Side-chain swaps in a minibinder for UPF0102 protein A3G31_01040

The target is the bacterial UPF0102 protein A3G31_01040.

Target sequence: MEKRIELGKKGEDIACKFLEKNGYQIVERNYRNRAGEIDIIARDKDDIVFVEIKTKISKDFAQPELSVNPSKQRKIVKTALTYLIGKGIKRTGCRFDVIGITGEKEQRKIELIKNAFTTDGRYMY

Starting binder sequence: SLEEEAKRSAIFRLAVQLAQLEIEEAGNKDYRIEDPLDLYILGAYVFVKELGVPEEKAKKFKEKMESPEGKKVMRKSSTAKELLKEIKKVLNE

Predicted structure:
């Protein structure tokens, strides 16, 4: 149990450092509200970015597993909407990113997928 | 423009995304999208219902926003602001 908690915390630390290296500013970690949980909330320039972390020690978390199914997408979107309403945030863009972390230490691979389950400009107007 | 406001308003964008997910997941013929605002209203309805608003109350919220009067108000003012106002109202009742 302690090892699993430490591994999850390590993955979160790795993701945050990677995001900062890529110009993101970390706003919140392990955010929770009545709608659900979001692993990381960050800013990338003018956008608020909601980030899902996918970690696996083995190769079982291959590229296809970085997809977020519609049910999980719905939960994350609901949580993000609750966050935005609660903060009174105006005039900002948003998106959903996924970070995949596989392997350990020198064999570690990190992949950032921007706009992992939404596309800008798909509004009806 | 309304399109520009929607691109700059994460709340509208996420409401539309919730509506699209609902339509795709449910395969539901009861969701009539005759007006672009219908997507925004559907998303808001799904959101408040899943946050625990009772079905009867959520339906009344949806009907109010779908009415000609509700749509007229949203078109004349900032759609994002008016939708947010009504969401907060129904969540706090």
């Amino acid at each position: 149990m302690e090892k699993r908690i430490e591994l999850g915390k390590k993955g979160e630390d790795i993701a945050c450092k990677f995001l900062e290296k890529n110009g993101y500013q970390i706003v919140e970690r392990n955010y929770r509200n009545r709608a659900g949980e979001i692993d990381i909330i960050a800013r990338d320039k003018d956008d608020i970015v909601f980030v899902e972390i996918k970690t696996k020690i083995s190769k079982d978390f291959a590229q296809p597993e970085l997809s977020v199914n519609p049910s999980k997408q719905r939960k994350i979107v609901k949580t993000a909407l609750t966050y935005l309403i609660g903060k009174g945030i105006k005039r900002t863009g948003c998106r959903f990113d996924v970070i995949g972390i596989t392997g350990e230490k020198e064999q570690r691979k990190i992949e950032l997928i921007k706009n992992a389950f939404t596309t800008d400009g798909r509004y009806m107007y | 423009s309304l399109e520009e406001e929607a691109k700059r308003s994460a709340i509208f964008r996420l409401a539309v995304q919730l509506a699209q997910l609902e339509i795709e997941e449910a395969g539901n013929k009861d969701y009539r999208i005759e007006d672009p605002l219908d997507l925004y209203i559907l998303g808001a309805y799904v959101f408040v219902k899943e946050l625990g608003v009772p079905e009867e109350k959520a339906k009344k919220f949806k009907e109010k926003m779908e009415s000609p009067e509700g749509k007229k108000v949203m078109r004349k003012s900032s759609t994002a602001k008016e939708l947010l106002k009504e969401i907060k109202k129904v969540l706090n009742e």

All structures and outcomes described here are a model's predictions, plausible but untested by experiment.

What happens when L18F puts an aromatic ring on helix 2 of the starting binder, which serves as the parent sequence?

Result: This design is a much poorer predicted binder. Binder L18 rests against target V77, whereas with phenylalanine the model cannot place the binder reliably. The old contact alone does not explain why. The swap is dropped.

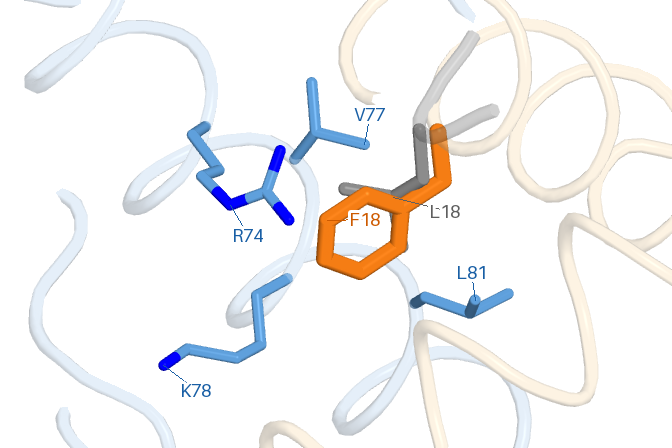
Binder swap L18F, with the old side chain gray, the new one orange, and target R74, V77, K78 and L81 blue. Each close-up shows one of several predicted models, with close polar atoms joined by dashes; some don't hold up in repeat predictions, and the text doesn't count them.

What about R8M in binder helix 1, together with L51P in helix 3?

Result: The modelled interaction gets far weaker, and neither swap is kept. Binder R8 makes a backbone-to-backbone hydrogen bond with target T92, and binder L51 touches target R34 and K78. Methionine could still form that bond, while proline tends to break helices. That makes L51P the likelier culprit, though the pair cannot be separated.

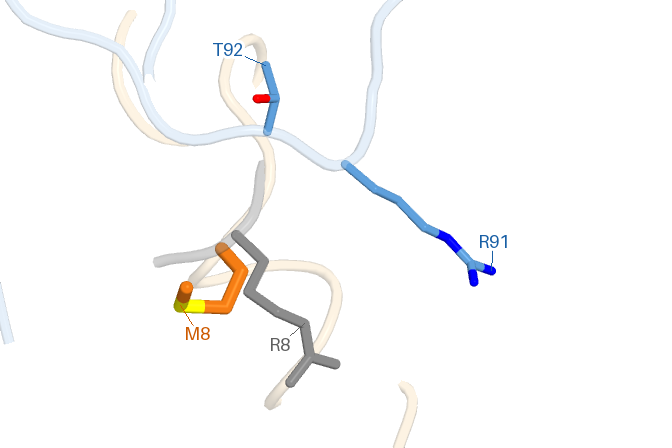
Binder swap R8M beside target R91 and T92.

How does the binder respond to reversed charges, E22R in helix 2 and K88E in helix 6?

Result: The pair is predicted to be very damaging, so the parent sequence stands. Binder E22 forms a salt bridge with target R74, and binder K88 lies against target I85. No convincing complex emerges after the swaps. Plausibly, an arginine at position 22 repels the target arginine that glutamate attracts.

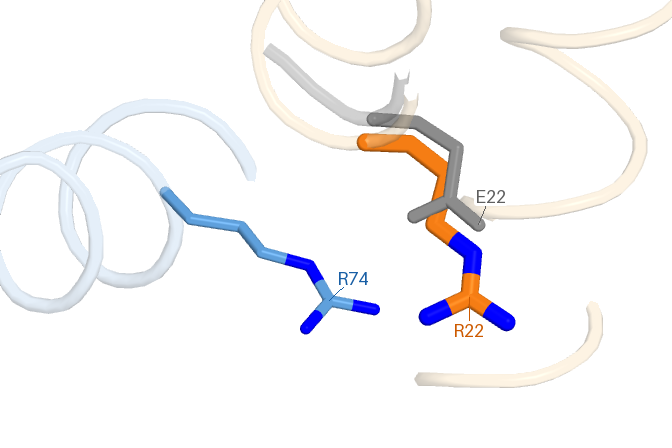
Binder swap E22R with target R74.

Suppose the binder takes L2T near its N-terminus and Q17E in helix 2. What follows?

Result: By the model, this design is far less likely to bind, and it is set aside. Binder L2 only grazes target Y125, but binder Q17 sits against target V77 and hydrogen-bonds to target T118. Glutamate has a similar shape, yet it loses the amide's donor group and brings a charge next to a nonpolar side chain, either of which may be costly.

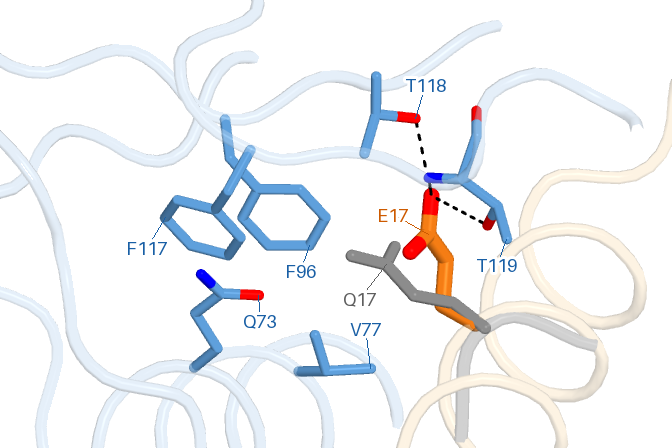
Binder swap Q17E among target Q73, V77, F96 and T118.

What comes of the conservative swaps L14I and E25D, both in binder helix 2?

Result: They are expected to hurt badly, and both are discarded. Binder L14 nestles in a hydrophobic patch of target V77, A80, L81, C94 and F96, while binder E25 pairs with the charge of target R74. Isoleucine branches closer to the backbone and may fit the patch poorly, and aspartate has a shorter reach than glutamate. Similar chemistry does not guarantee a similar fit.

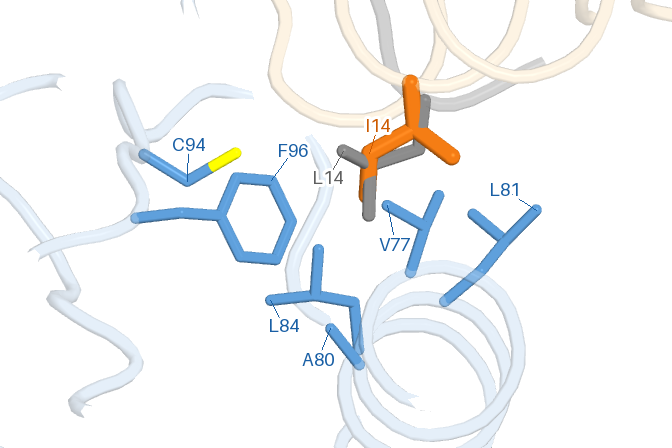
Binder swap L14I amid target V77, A80, L81, L84, C94 and F96.

Where does a design with I11L in helix 2 and E50W in helix 3 land?

Result: It is a far poorer predicted binder than the parent sequence, which stays. Binder I11 meets target L81, L84 and I85, and binder E50 forms salt bridges with target R74 and K78. Leucine preserves the nonpolar character, but tryptophan replaces a complementary charge with bulk. Either altered shape or lost attraction could be responsible.

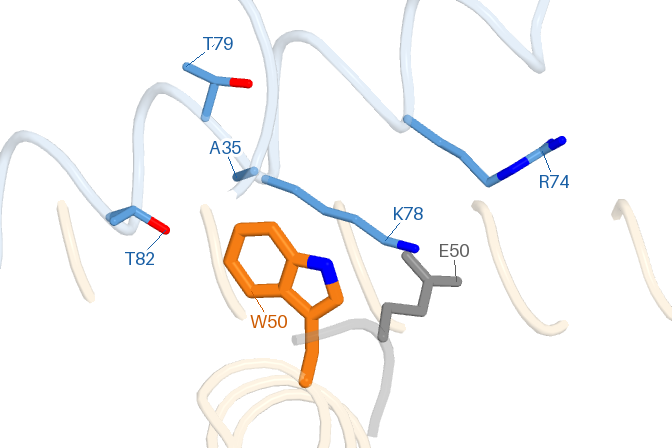
Binder swap E50W near target R74, K78, T79 and T82.

And if the swaps in those binder helices are R13L and E50R?

Result: The modelled interaction weakens sharply, and neither carries forward. Binder R13 has only glancing contact with target C94, N115 and T118. E50R puts a positive charge where glutamate pairs with target R74 and K78, so repulsion is a reasonable guess, although there is no dependable new structure to check.

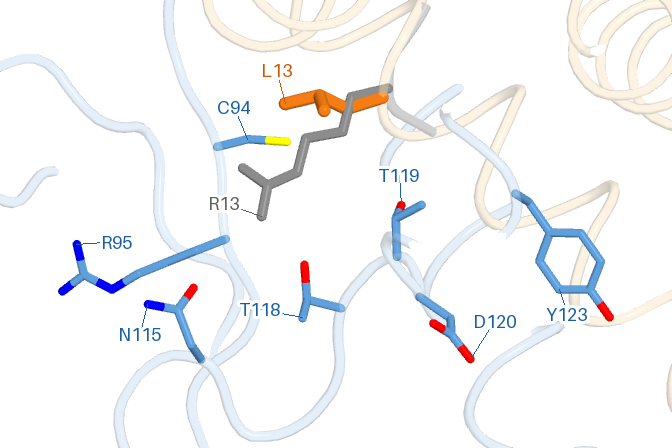
Binder swap R13L near target C94, R95, N115 and T118.

What does I11Y, in binder helix 2, do by itself?

Result: This swap is predicted to be highly damaging, so isoleucine remains. Its neighbours, target L81, L84 and I85, are all aliphatic. Tyrosine's long, flat ring and polar hydroxyl probably suit that surface less well than a compact hydrocarbon does.

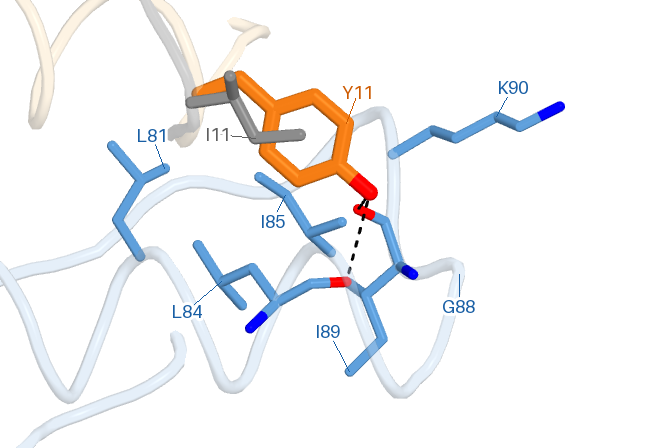
Binder swap I11Y with target L81, L84, I85 and I89.

How do R13V in binder helix 2 and Y40W in helix 3 fare?

Result: The model makes binding much less likely, and the parent sequence is unchanged. Binder R13 skims the target, and binder Y40 leans on target Y125. Valine is a weak helix former and tryptophan needs more room than tyrosine, but these contacts do not settle the cause.

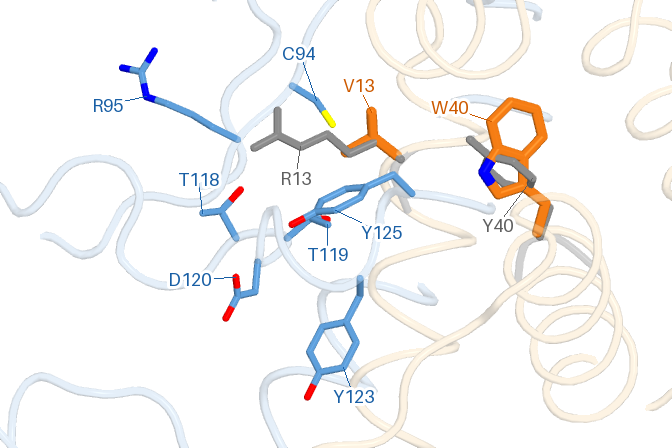
Binder swaps R13V and Y40W with target C94, T118, Y123 and Y125.

What is the effect of R13Q and E22T, which put neutral polar side chains on binder helix 2?

Result: This design is a better predicted binder and becomes the parent sequence. Where arginine hardly engages, binder Q13 lies against target C94 and hydrogen-bonds to its backbone. Binder T22 replaces the salt bridge to target R74 with a hydrogen bond, so a negative charge is not required there. Meanwhile binder L18 trades target V77 for R74, and binder E3 leaves target Y125. The new bond to the target backbone may drive the gain, but neither swap is tested alone.

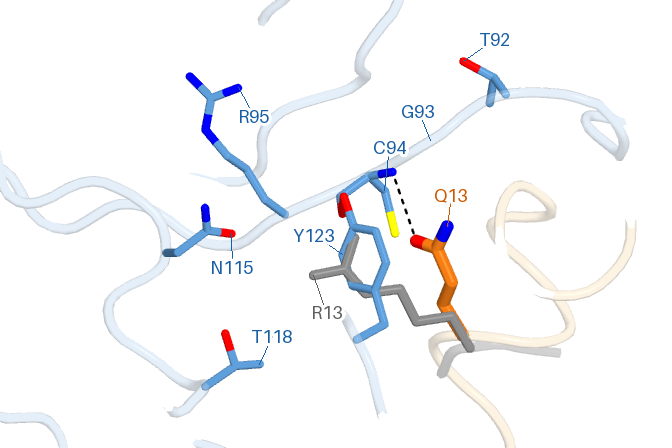
Binder swap R13Q near target T92, G93, C94 and R95.

On this parent sequence, what do L18K in helix 2 and F47M in helix 3 bring?

Result: They are expected to hurt greatly and are not retained. Binder L18 now touches target R74, so lysine would bring like charges together. Binder F47 covers target L81, T82 and I85, which a slimmer, more flexible methionine may do less well.

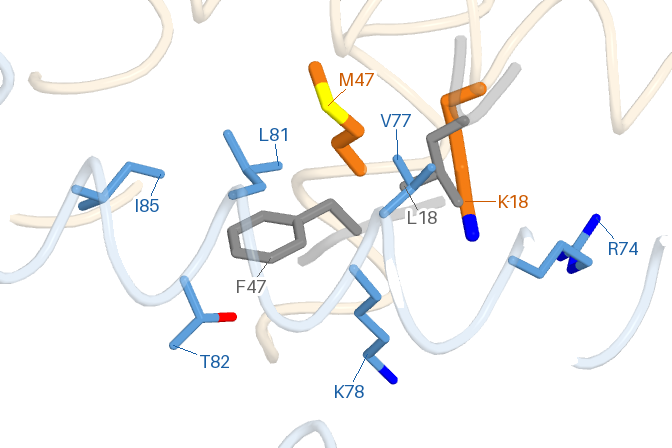
Binder swaps F47M and L18K with target R74, K78, L81, T82 and I85.

What if binder helix 2 takes L18R while helix 6 takes K88F?

Result: The modelled interaction becomes much weaker, and the design is dropped. Phenylalanine might seem a natural partner for target I85, which binder K88 touches, but the model finds no trustworthy arrangement. Like lysine, arginine at binder position 18 would sit by target R74. This suggests repulsion, though each of these designs includes a second swap.

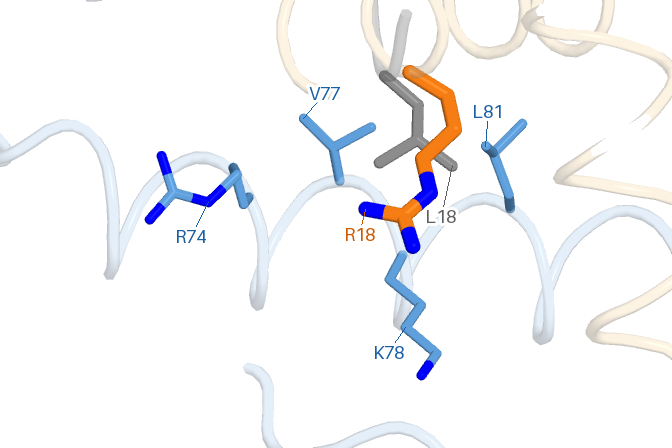
Binder swap L18R beside target R74, V77, K78 and L81.

How does the binder do with amides, I11N in helix 2 and L51Q in helix 3?

Result: A far poorer predicted binder comes out, and the parent sequence holds. Binder I11 contacts target L81, L84 and I85, and binder L51 rests on target R34. Both swaps make a nonpolar side chain polar. Asparagine in particular would likely give up bonds to water and find no replacement among those aliphatic neighbours.

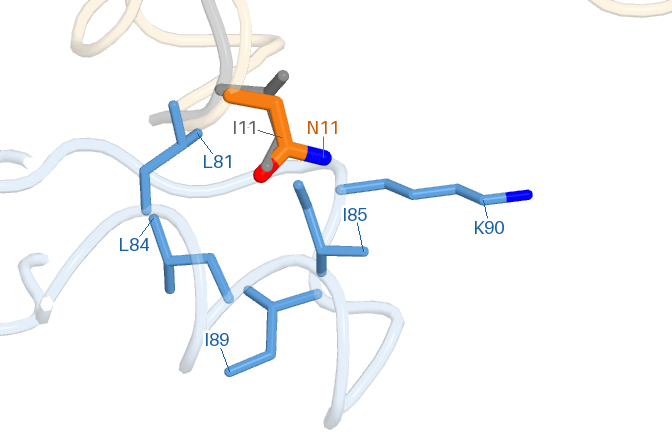
Binder swap I11N near target L81, L84 and I85.

What about aromatic rings, Q13Y in binder helix 2 and L39F in helix 3?

Result: Together they are predicted to be severely damaging, and both are left behind. Tyrosine probably cannot reproduce the hydrogen bond from binder Q13 to the backbone of target C94. Binder L39 merely brushes target Y125, which says little about its share of the loss.

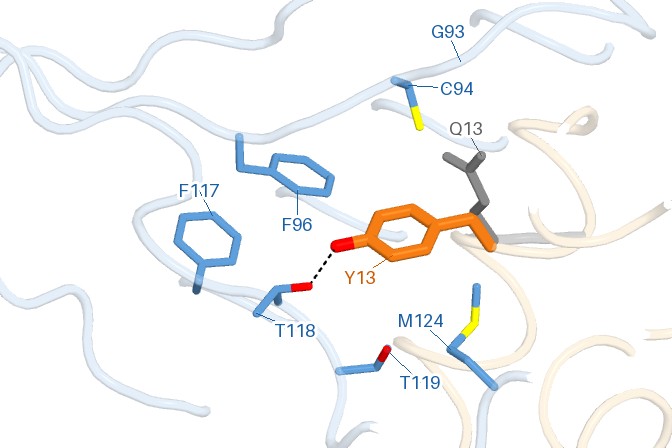
Binder swap Q13Y among target G93, C94, F96 and T118.

What does L18F do in binder helix 2 when Q13 and T22 are present?

Result: The modelled interaction gets stronger, and F18 joins the parent sequence. Leucine touches target R74, while the ring spreads across target R74, V77 and K78, presumably using the hydrocarbon stems of the charged residues. Binder I11 loses contact with target I85, and binder P36 with target Y125.

The same swap is predicted to be very damaging in the starting binder, so its effect depends on R13Q, E22T or both. Binder position 22 lies about one helical turn from 18, and the shorter threonine may leave room for the ring.

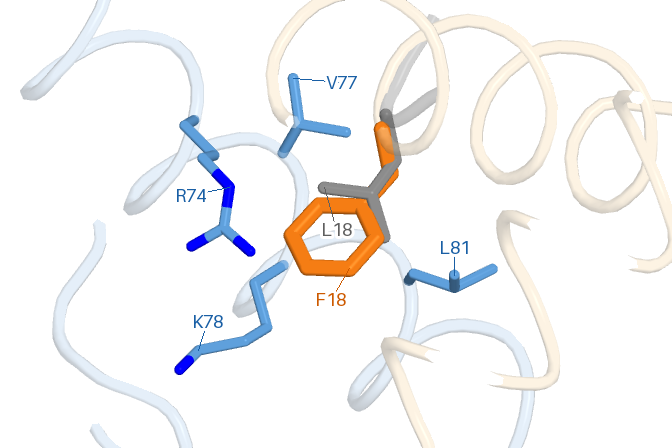
Binder swap L18F with target R74, V77, K78 and L81.

What follows from I33P in a binder loop and P36D in helix 3?

Result: The pair is predicted to be advantageous, and both swaps are kept. Binder position 33 has no stable contact with the target before or after. Binder P36 has none either, but D36 forms salt bridges with target R74 and K78.

The binder also shifts on the target. Its I11 regains target I85, its E25 settles against target R74, and its L39 reaches target K78. In exchange, binder F18 leaves target V77, and binder F47 leaves target K78 and L81. The new charge pairing is the most visible explanation, though relocating a proline could also reshape the approach to helix 3.

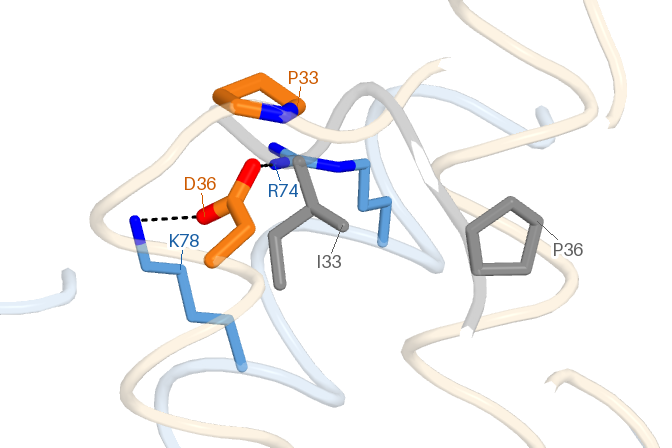
Binder swaps P36D and I33P with target R74 and K78, the old binder superimposed on the new pose.

The best design overall carries R13Q, L18F, E22T, I33P and P36D. It is a far better predicted binder than the start, and the model is confident of its interface.

Final binder sequence: SLEEEAKRSAIFQLAVQFAQLTIEEAGNKDYRPEDDLDLYILGAYVFVKELGVPEEKAKKFKEKMESPEGKKVMRKSSTAKELLKEIKKVLNE

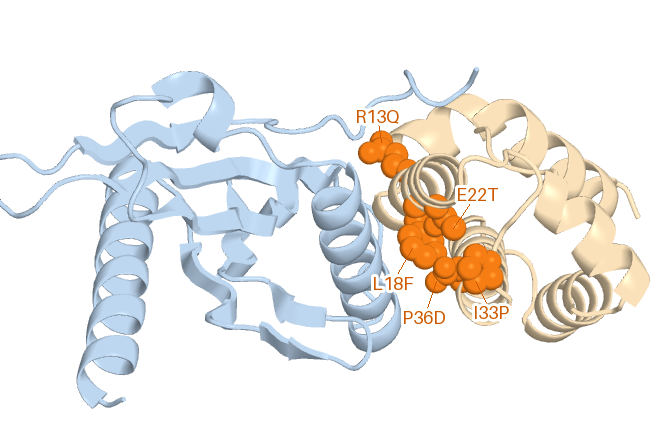
The whole final complex, with the target pale blue, the binder pale orange, and side chains that differ from the start as orange spheres.

What, then, does this target want from a binder? The predictions favor aliphatic side chains on binder helix 2 against the target's hydrophobic surface. Binder L14 sits among target V77, A80, L81, L84, C94 and F96, and binder I11 meets target L84 and I85. Around them, binder A10 makes a backbone hydrogen bond with target T92, binder Q17 and Q20 lie against target Y123, and binder L21 meets target Q73, R74 and V77. From helix 3, binder L39 covers target K78 and L81, while binder L42 and V46 cover target I85.

At target R74 and K78, the predictions favor a mix of negative charge, hydrogen bonding and nonpolar contact. Binder D35 and D36 supply the salt bridges, T22 the hydrogen bond, and F18 a broad ring, which is expected to help in the company of Q13 and T22.

The predictions argue against tyrosine at binder position 11. Less certainly, because the evidence comes from paired swaps, they also argue against asparagine there, positive charge at binder positions 18, 22 and 50, isoleucine at 14, glutamate at 17 and proline at 51. They also suggest that a rejected swap can deserve another look once its neighbours have changed.